# Substitutions in a minibinder against UPF0147 protein EF806_02545

The target was UPF0147 protein EF806_02545 from Euryarchaeota, possibly a single domain of it. Its site was a helical surface mixing hydrophobic, polar and charged side chains.

Target sequence: MMSTKEETIRECVDIIEKIIADASVPKNIRRVVGEVRSNILDESKDIPMRATMAISLLEEISSDSNMPLPTRTKIWEVISLLETISVD

Starting binder, 80 residues: QEFEEIIEKVEELAKENPSLSAHARFLIRVFRYFYEQAEKKGEEDLEEIKSDIRDILYKYFGDNDDEAYYLYRKVIKALQ

Folding the sequences together gives this model.
């Protein structure tokens, strides 16, 4: 059975995997997004903590001027979703 | 500047309806990004920038509920 927070995590992972699979995305961005996926899926931490850590990583790469615009909007979508589950 | 006014209105609407908080955060990131682009390129590129914003918003809001659609319509009208 999946909670609403777990459904949100699923949505985030789906978007993240599209970024990782896109060869036009610079390797440094794909590497950080892969780390985000690992953090989001880390069941040793509660969901608000996973979301907070993931947001921090995504905010850090959001300043990269070389990020393609379609990738940037996907990262903003993921951040916006994670913000809904980062609070108790 | 027009984008700053849109950001302020989006923040106000999110305070009135907390269920829109994620949408408001997304929109603020969009408008701040393109505000910076407009400053770098000058105002002659503003219509191209607005077109890019409209495309992003259309894709983001495509399947949203009634409250998200209201926010979308307010923002699109402000871009005209």
């Amino acid at each position: 059975m999946m909670s609403t927070k777990e459904e949100t995590i699923r949505e985030c992972v789906d978007i993240i995997e599209k970024i990782i699979a896109d060869a036009s995305v610079p390797k440094n961005i794909r590497r950080v997004v892969g780390e985000v996926r690992s953090n989001i899926l880390d069941e040793s931490k509660d969901i608000p903590m996973r979301a907070t850590m993931a947001i921090s990583l995504l905010e850090e790469i959001s300043s990269d001027s070389n990020m393609p615009l379609p990738t940037r909007t996907k990262i903003w979508e993921v951040i916006s979703l994670l913000e809904t589950i980062s609070v108790d | 500047q027009e984008f700053e006014e849109i950001i302020e209105k989006v923040e106000e609407l999110a305070k009135e309806n907390p269920s829109l908080s994620a949408h408001a955060r997304f929109l603020i990131r969009v408008f701040r990004y393109f505000y910076e682009q407009a400053e770098k390129k000058g105002e002659e590129d503003l219509e191209e920038i607005k077109s890019d914003i409209r495309d992003i918003l259309y894709k983001y809001f495509g399947d949203n509920d009634d409250e998200a659609y209201y926010l979308y319509r307010k923002v699109i009208k402000a871009l005209q």

The site comprised target L69, R72, T73, W76, E77, I79, S80, L81, E83 and T84, which faced binder helices 2 and 3. All structures and binding outcomes were computed, and none was tested by experiment. Each variant carried substitutions in the best binder so far, called the parent, and was compared with it.

## 1. F26->N/R29->I

In binder helix 2, F26 lay against target W76 and E77. Binder R29 formed salt bridges with target E59 and E83 and touched W76 and I79. Predicted binding was greatly reduced, and no reliable complex emerged. Losing the aromatic ring, the long charged side chain or both may have been responsible.

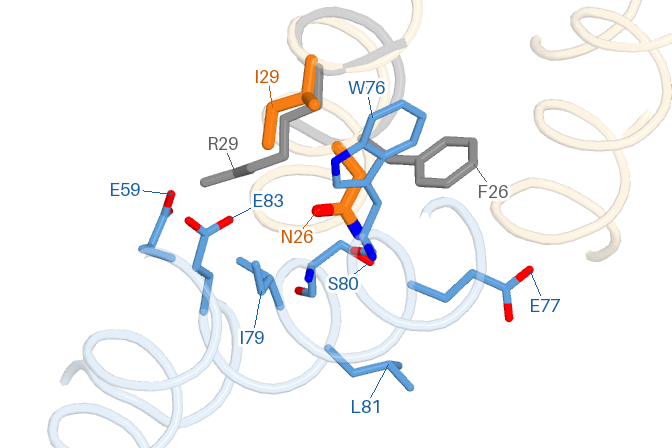
F26->N/R29->I laid onto the parent's pose near target E59, W76, E77 and E83, with old side chains gray, new ones orange and target residues blue. Throughout, dashed lines are the polar contacts of just the one model drawn; the text goes by what most predictions agree on, which may be fewer bonds.

## 2. F26->L/R29->Y/Y33->H

All three original residues touched target W76, and binder Y33 also reached target L69 and R72. Computed binding went down sharply. The binder could not be placed with confidence, perhaps because so much of the packing around the tryptophan changed at once.

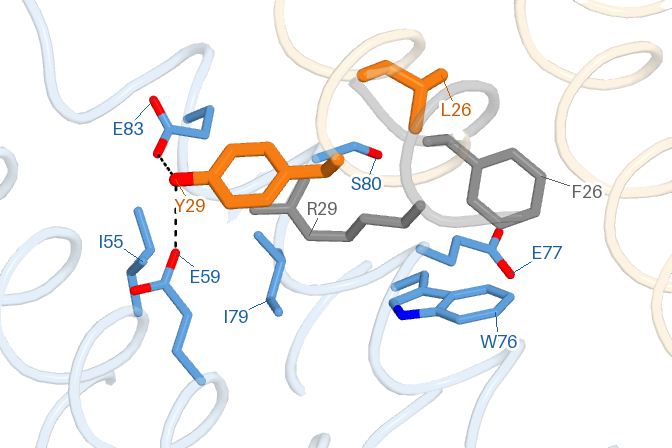
R29->Y and F26->L near target E59, W76, E77 and E83.

## 3. E11->K/R29->H/E44->G

Binder E11 in helix 1 and E44 in a loop had no steady target contacts, whereas R29 paired with target E59 and E83 and touched W76 and I79. Predicted affinity rose greatly, and this variant became the parent.

H29 kept only the packing on target W76, so those salt bridges were dispensable. A compact ring may have suited the tryptophan better than a flexible arginine did. The contacts alone did not explain the gain, however, and the other substitutions could have contributed.

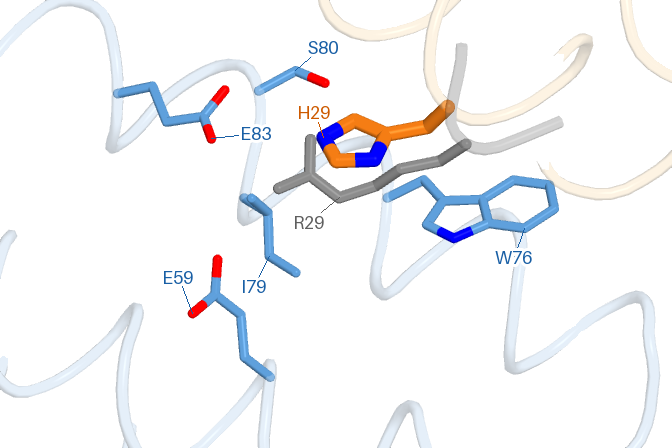
R29->H beside target E59, W76, I79 and E83.

## 4. R25->Y/V30->F

In helix 2, binder R25 rested on target S80 and formed a salt bridge with E83, while binder V30 touched target W76. The variant was predicted to bind far worse. Its pose was uncertain, but two added aromatic rings might have crowded the interface.

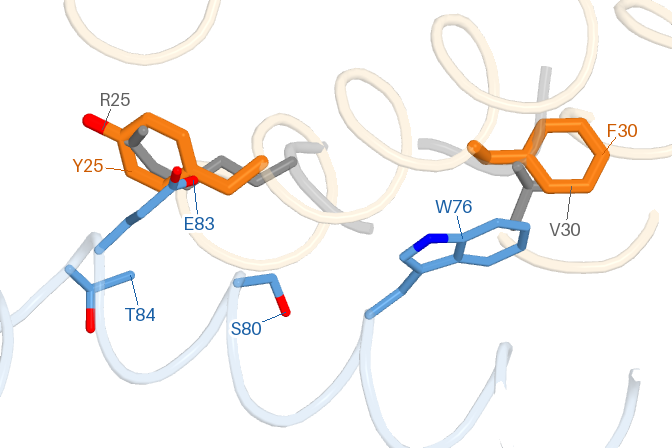
R25->Y/V30->F near target W76, S80 and E83.

## 5. R25->D/F34->M/I56->T

Binder R25 paired with target E83. At the other end of the site, binder F34 touched target L69, and I56 in helix 3 touched target L69 and T73. The combination was predicted to be very harmful and gave no dependable pose. Aspartate could have repelled E83, and the other substitutions could have loosened the hydrophobic cover over L69.

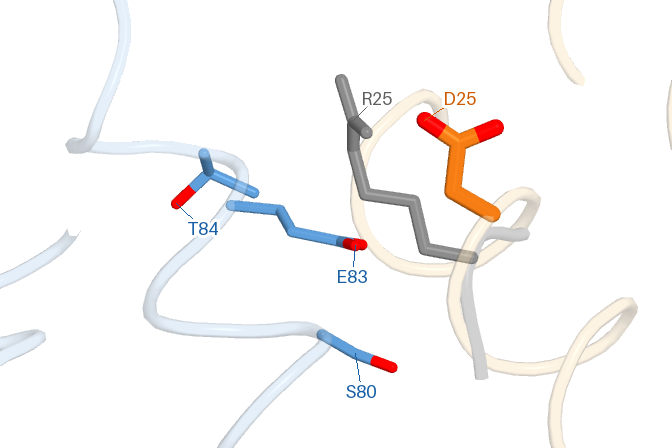
R25->D laid onto the parent's pose near target S80, E83 and T84.

## 6. S21->M/A22->D/R25->K

Early in helix 2, binder S21 grazed target T84, A22 brushed target S80, L81 and T84, and R25 engaged target S80 and E83. Predicted affinity fell steeply, leaving the binder's placement unresolved. Lysine preserved the positive charge, so partial burial of the new aspartate was a plausible cause, though it was not tested alone.

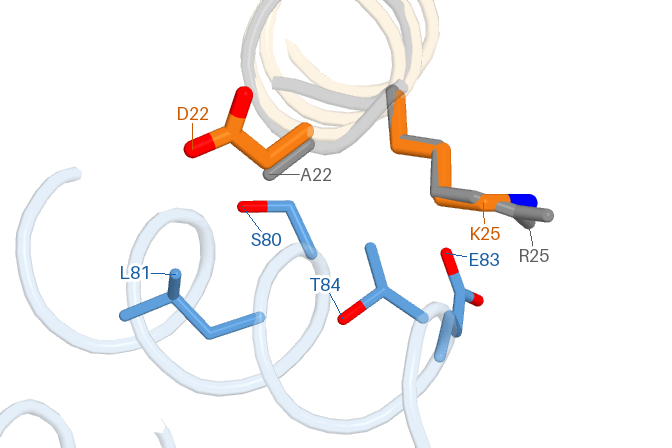
R25->K and A22->D near target S80, L81, E83 and T84.

## 7. S21->G/V30->Q

Binder S21 made only light contact with target T84, while V30 sat against target W76. Computed binding went far down, with no trustworthy contacts to inspect. Glycine may have destabilized the helix, and a longer, polar glutamine may have fitted poorly against the tryptophan.

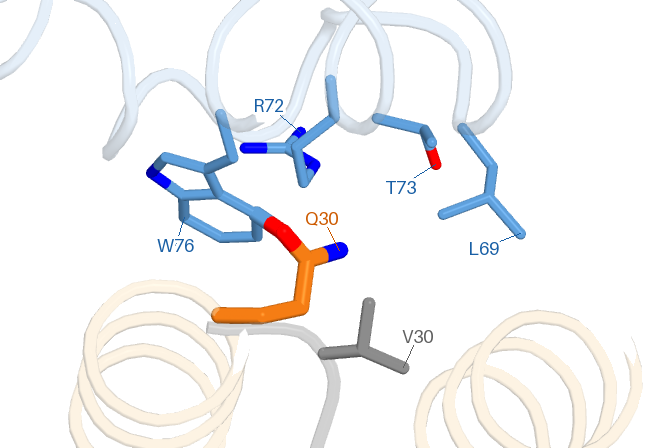
V30->Q near target L69, R72, T73 and W76.

## 8. F26->Y/H29->V/Y60->R

Binder F26 touched target W76 and E77 and made a backbone hydrogen bond to S80. Binder H29 also met W76, and Y60 in helix 3 lay against E77. Predicted binding was much reduced, and no clear pose was found. An added hydroxyl in a snug position or the loss of either of the other rings could have disrupted packing.

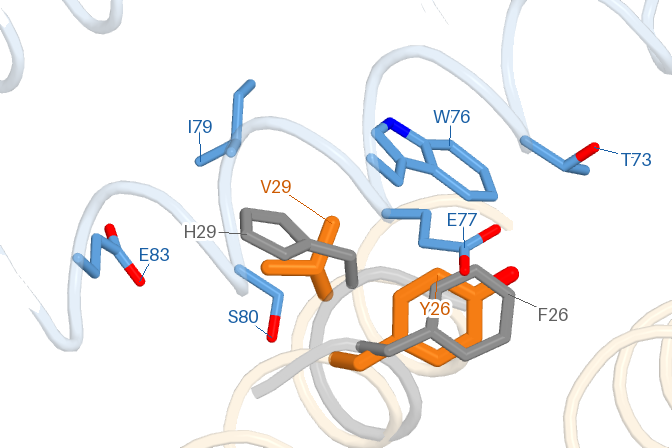
F26->Y and H29->V near target W76, E77, I79 and S80.

## 9. H29->V/Y60->K

The rings of binder H29 and Y60 contacted target W76 and E77, respectively. This pair was predicted to bind much worse and gave no reliable complex, even with F26 intact. A positive charge offered to E77 apparently could not make up for removing both rings.

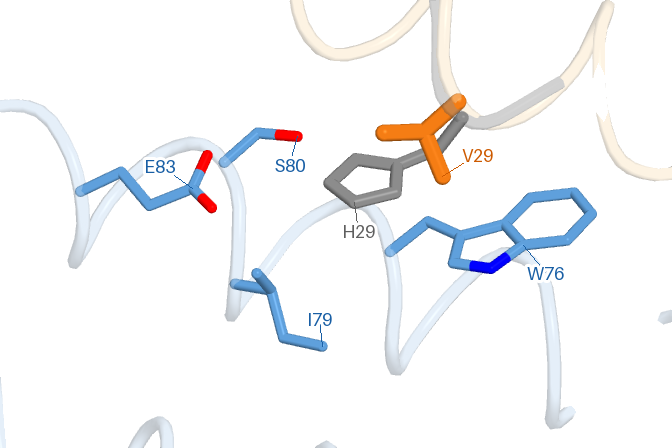
H29->V laid onto the parent's pose near target W76, I79 and E83.

## 10. F26->S/H29->F/F34->V

Binder F26 and H29 both leaned on target W76, and F34 covered target L69. Predicted affinity fell a long way. No pose could be trusted, but shrinking both phenylalanines probably removed more packing than a new one at position 29 could supply.

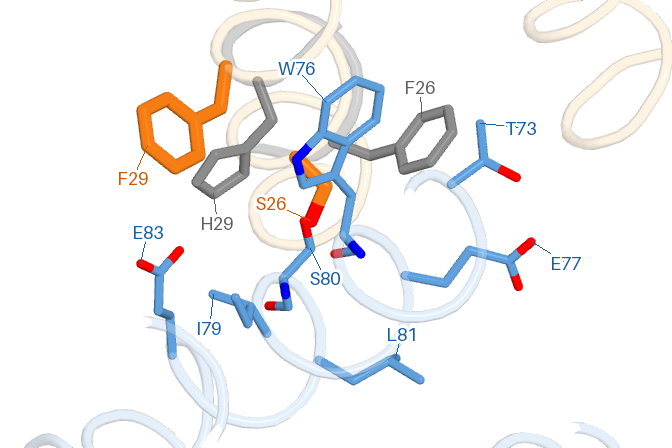
F26->S and H29->F laid onto the parent's pose near target W76, E77 and S80.

## 11. R25->N/Y58->R

Binder R25 packed against target S80 and E83, forming a salt bridge with the latter. Y58 in binder helix 3 had no lasting target contact. Predicted binding was improved, and this variant became the parent.

N25 retained the packing and formed hydrogen bonds to target E83 and the backbone of S80. Binder H29 also gained contact with target I79 and a hydrogen bond to E83. The short amide may have allowed a closer polar fit, although its effect was not separated from that of Y58->R.

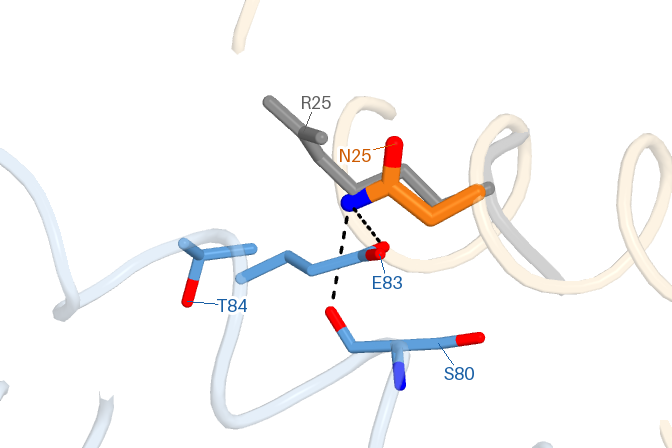
R25->N beside target S80, E83 and T84.

## 12. I28->V/Y60->Q/A78->V

Binder Y60 rested on target E77, while I28 in helix 2 and A78 in helix 4 made no steady target contact. Computed binding went down greatly. Q60 only grazed E77, suggesting that the broad tyrosine ring mattered, though the valines could have affected the binder's fold.

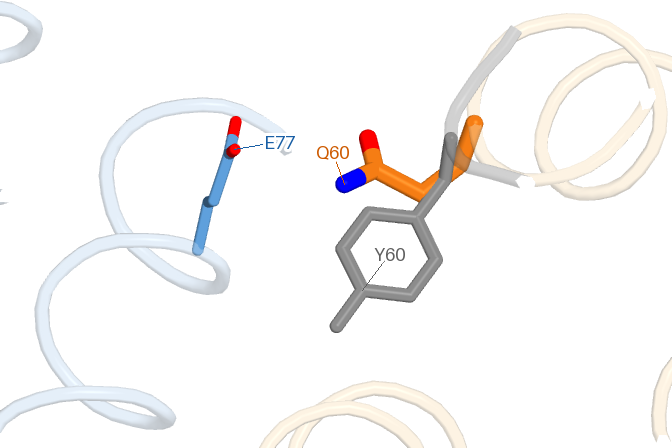
Y60->Q beside target E77.

## 13. I53->L/Y60->Q

Both positions lay in binder helix 3, where I53 had no persistent target contact and Y60 touched target E77. The substitutions were predicted to be strongly harmful. Here Q60 still packed against E77, so a lost contact did not explain the result. Two large losses sharing Y60->Q implicated that substitution without isolating it.

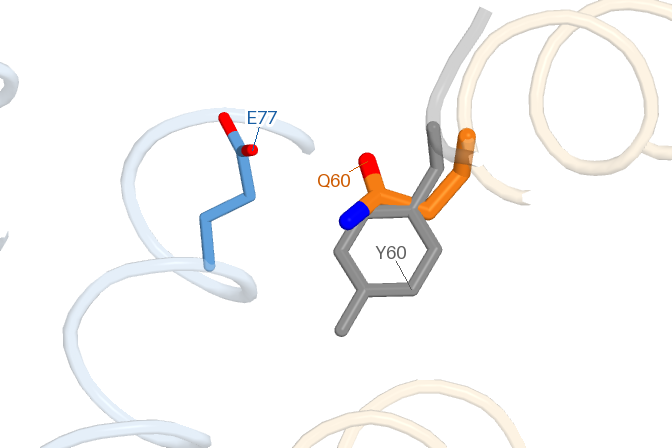
Y60->Q next to target E77.

## 14. S21->K/H29->K/I56->S

Binder S21 skimmed target T84, and I56 contacted target L69 and T73. Binder H29 touched target W76 and I79 and hydrogen-bonded to E83. The variant was predicted to bind far worse and had no well-defined placement. Lysine probably could not reproduce histidine's flat shape, and serine offered little hydrophobic surface to L69.

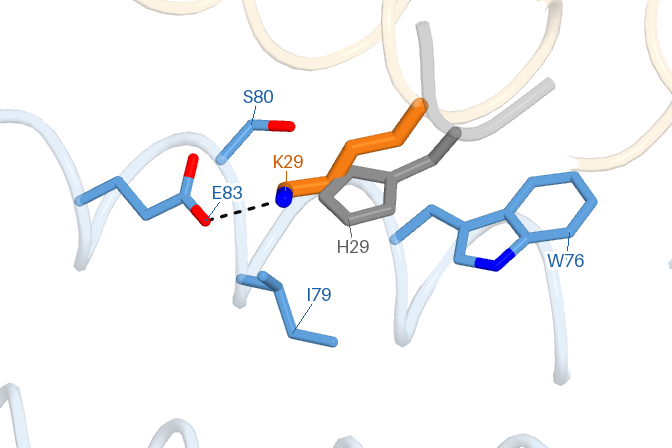
H29->K near target W76, I79, S80 and E83.

## 15. I6->A/F34->L/K59->V

Binder F34 touched target L69, whereas I6 in helix 1 and K59 in helix 3 lacked steady target contacts. Predicted affinity fell. L34 no longer held L69, and binder H29 lost target I79, although binder Y33 picked up L69 and F26 gained target T73. The interface seemed to have shifted, possibly through the shorter reach of leucine or changes within the binder.

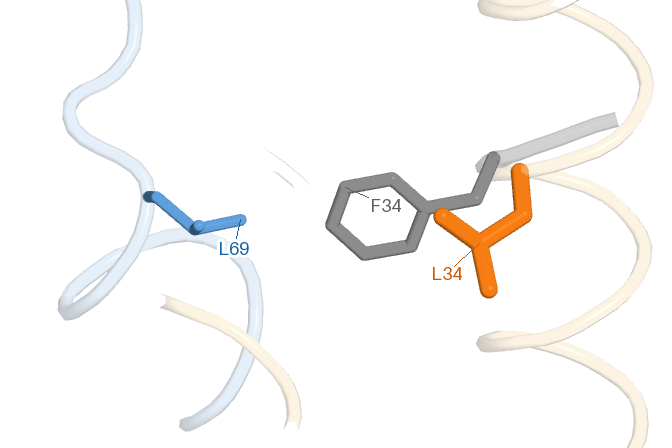
F34->L beside target L69.

## 16. F26->L/V30->T/Y60->H

Binder F26 engaged target W76, E77 and S80, with V30 also on W76 and Y60 on E77. Predicted binding was severely reduced, and no convincing pose remained. Smaller side chains at 26 and 60, or a hydroxyl at 30, may have weakened the central packing.

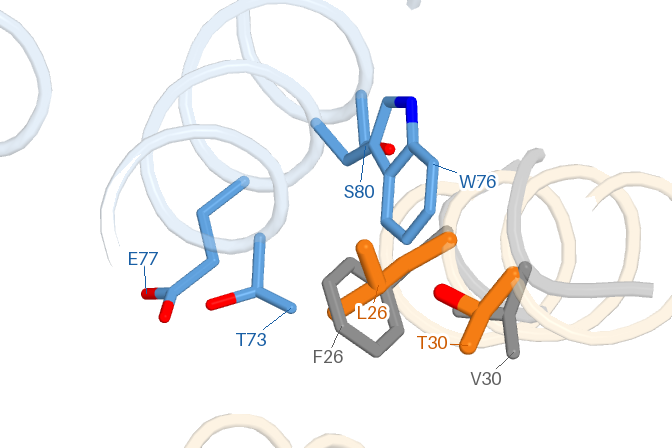
F26->L and V30->T laid onto the parent's pose near target T73, W76, E77 and S80.

## The final design and what the target favored

Variant 11 was the best overall. It carried E11->K/R25->N/R29->H/E44->G/Y58->R and was predicted to bind far better than the starting design, with a confidently modelled interface.

Final sequence: QEFEEIIEKVKELAKENPSLSAHANFLIHVFRYFYEQAEKKGEGDLEEIKSDIRDILRKYFGDNDDEAYYLYRKVIKALQ

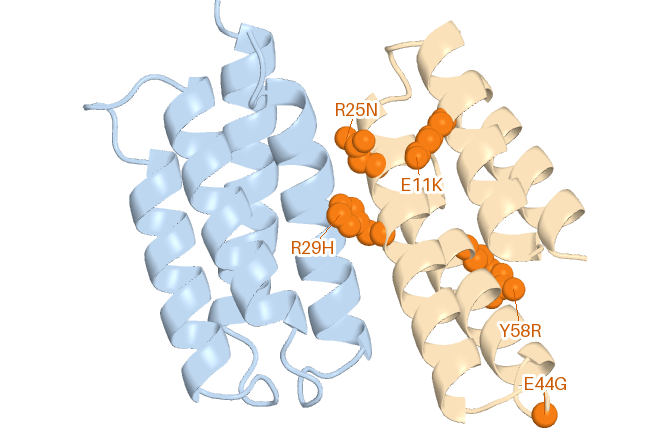
The final complex, with the target pale blue, the binder pale orange and side chains that differ from the start as orange spheres.

The predictions favored surrounding target W76 with binder F26, H29, V30 and Y33, a set of rings plus a small hydrophobic side chain. Near target S80 and E83, they favored designs with the compact hydrogen-bonding residues N25 and H29 over those with the original arginines. Hydrophobic F34 and I56 covered target L69, small A22 met target L81, and aromatic Y60 lay against target E77.

The predictions disfavored variants that replaced F26 or Y60, put bulky or polar residues at 30, trimmed the cover over L69, or placed aspartate at 22 or 25. Because substitutions always came in groups, these preferences remained inferences. Overall, close packing and short hydrogen-bonding side chains appeared to suit this site better than matching its glutamates with positive charges.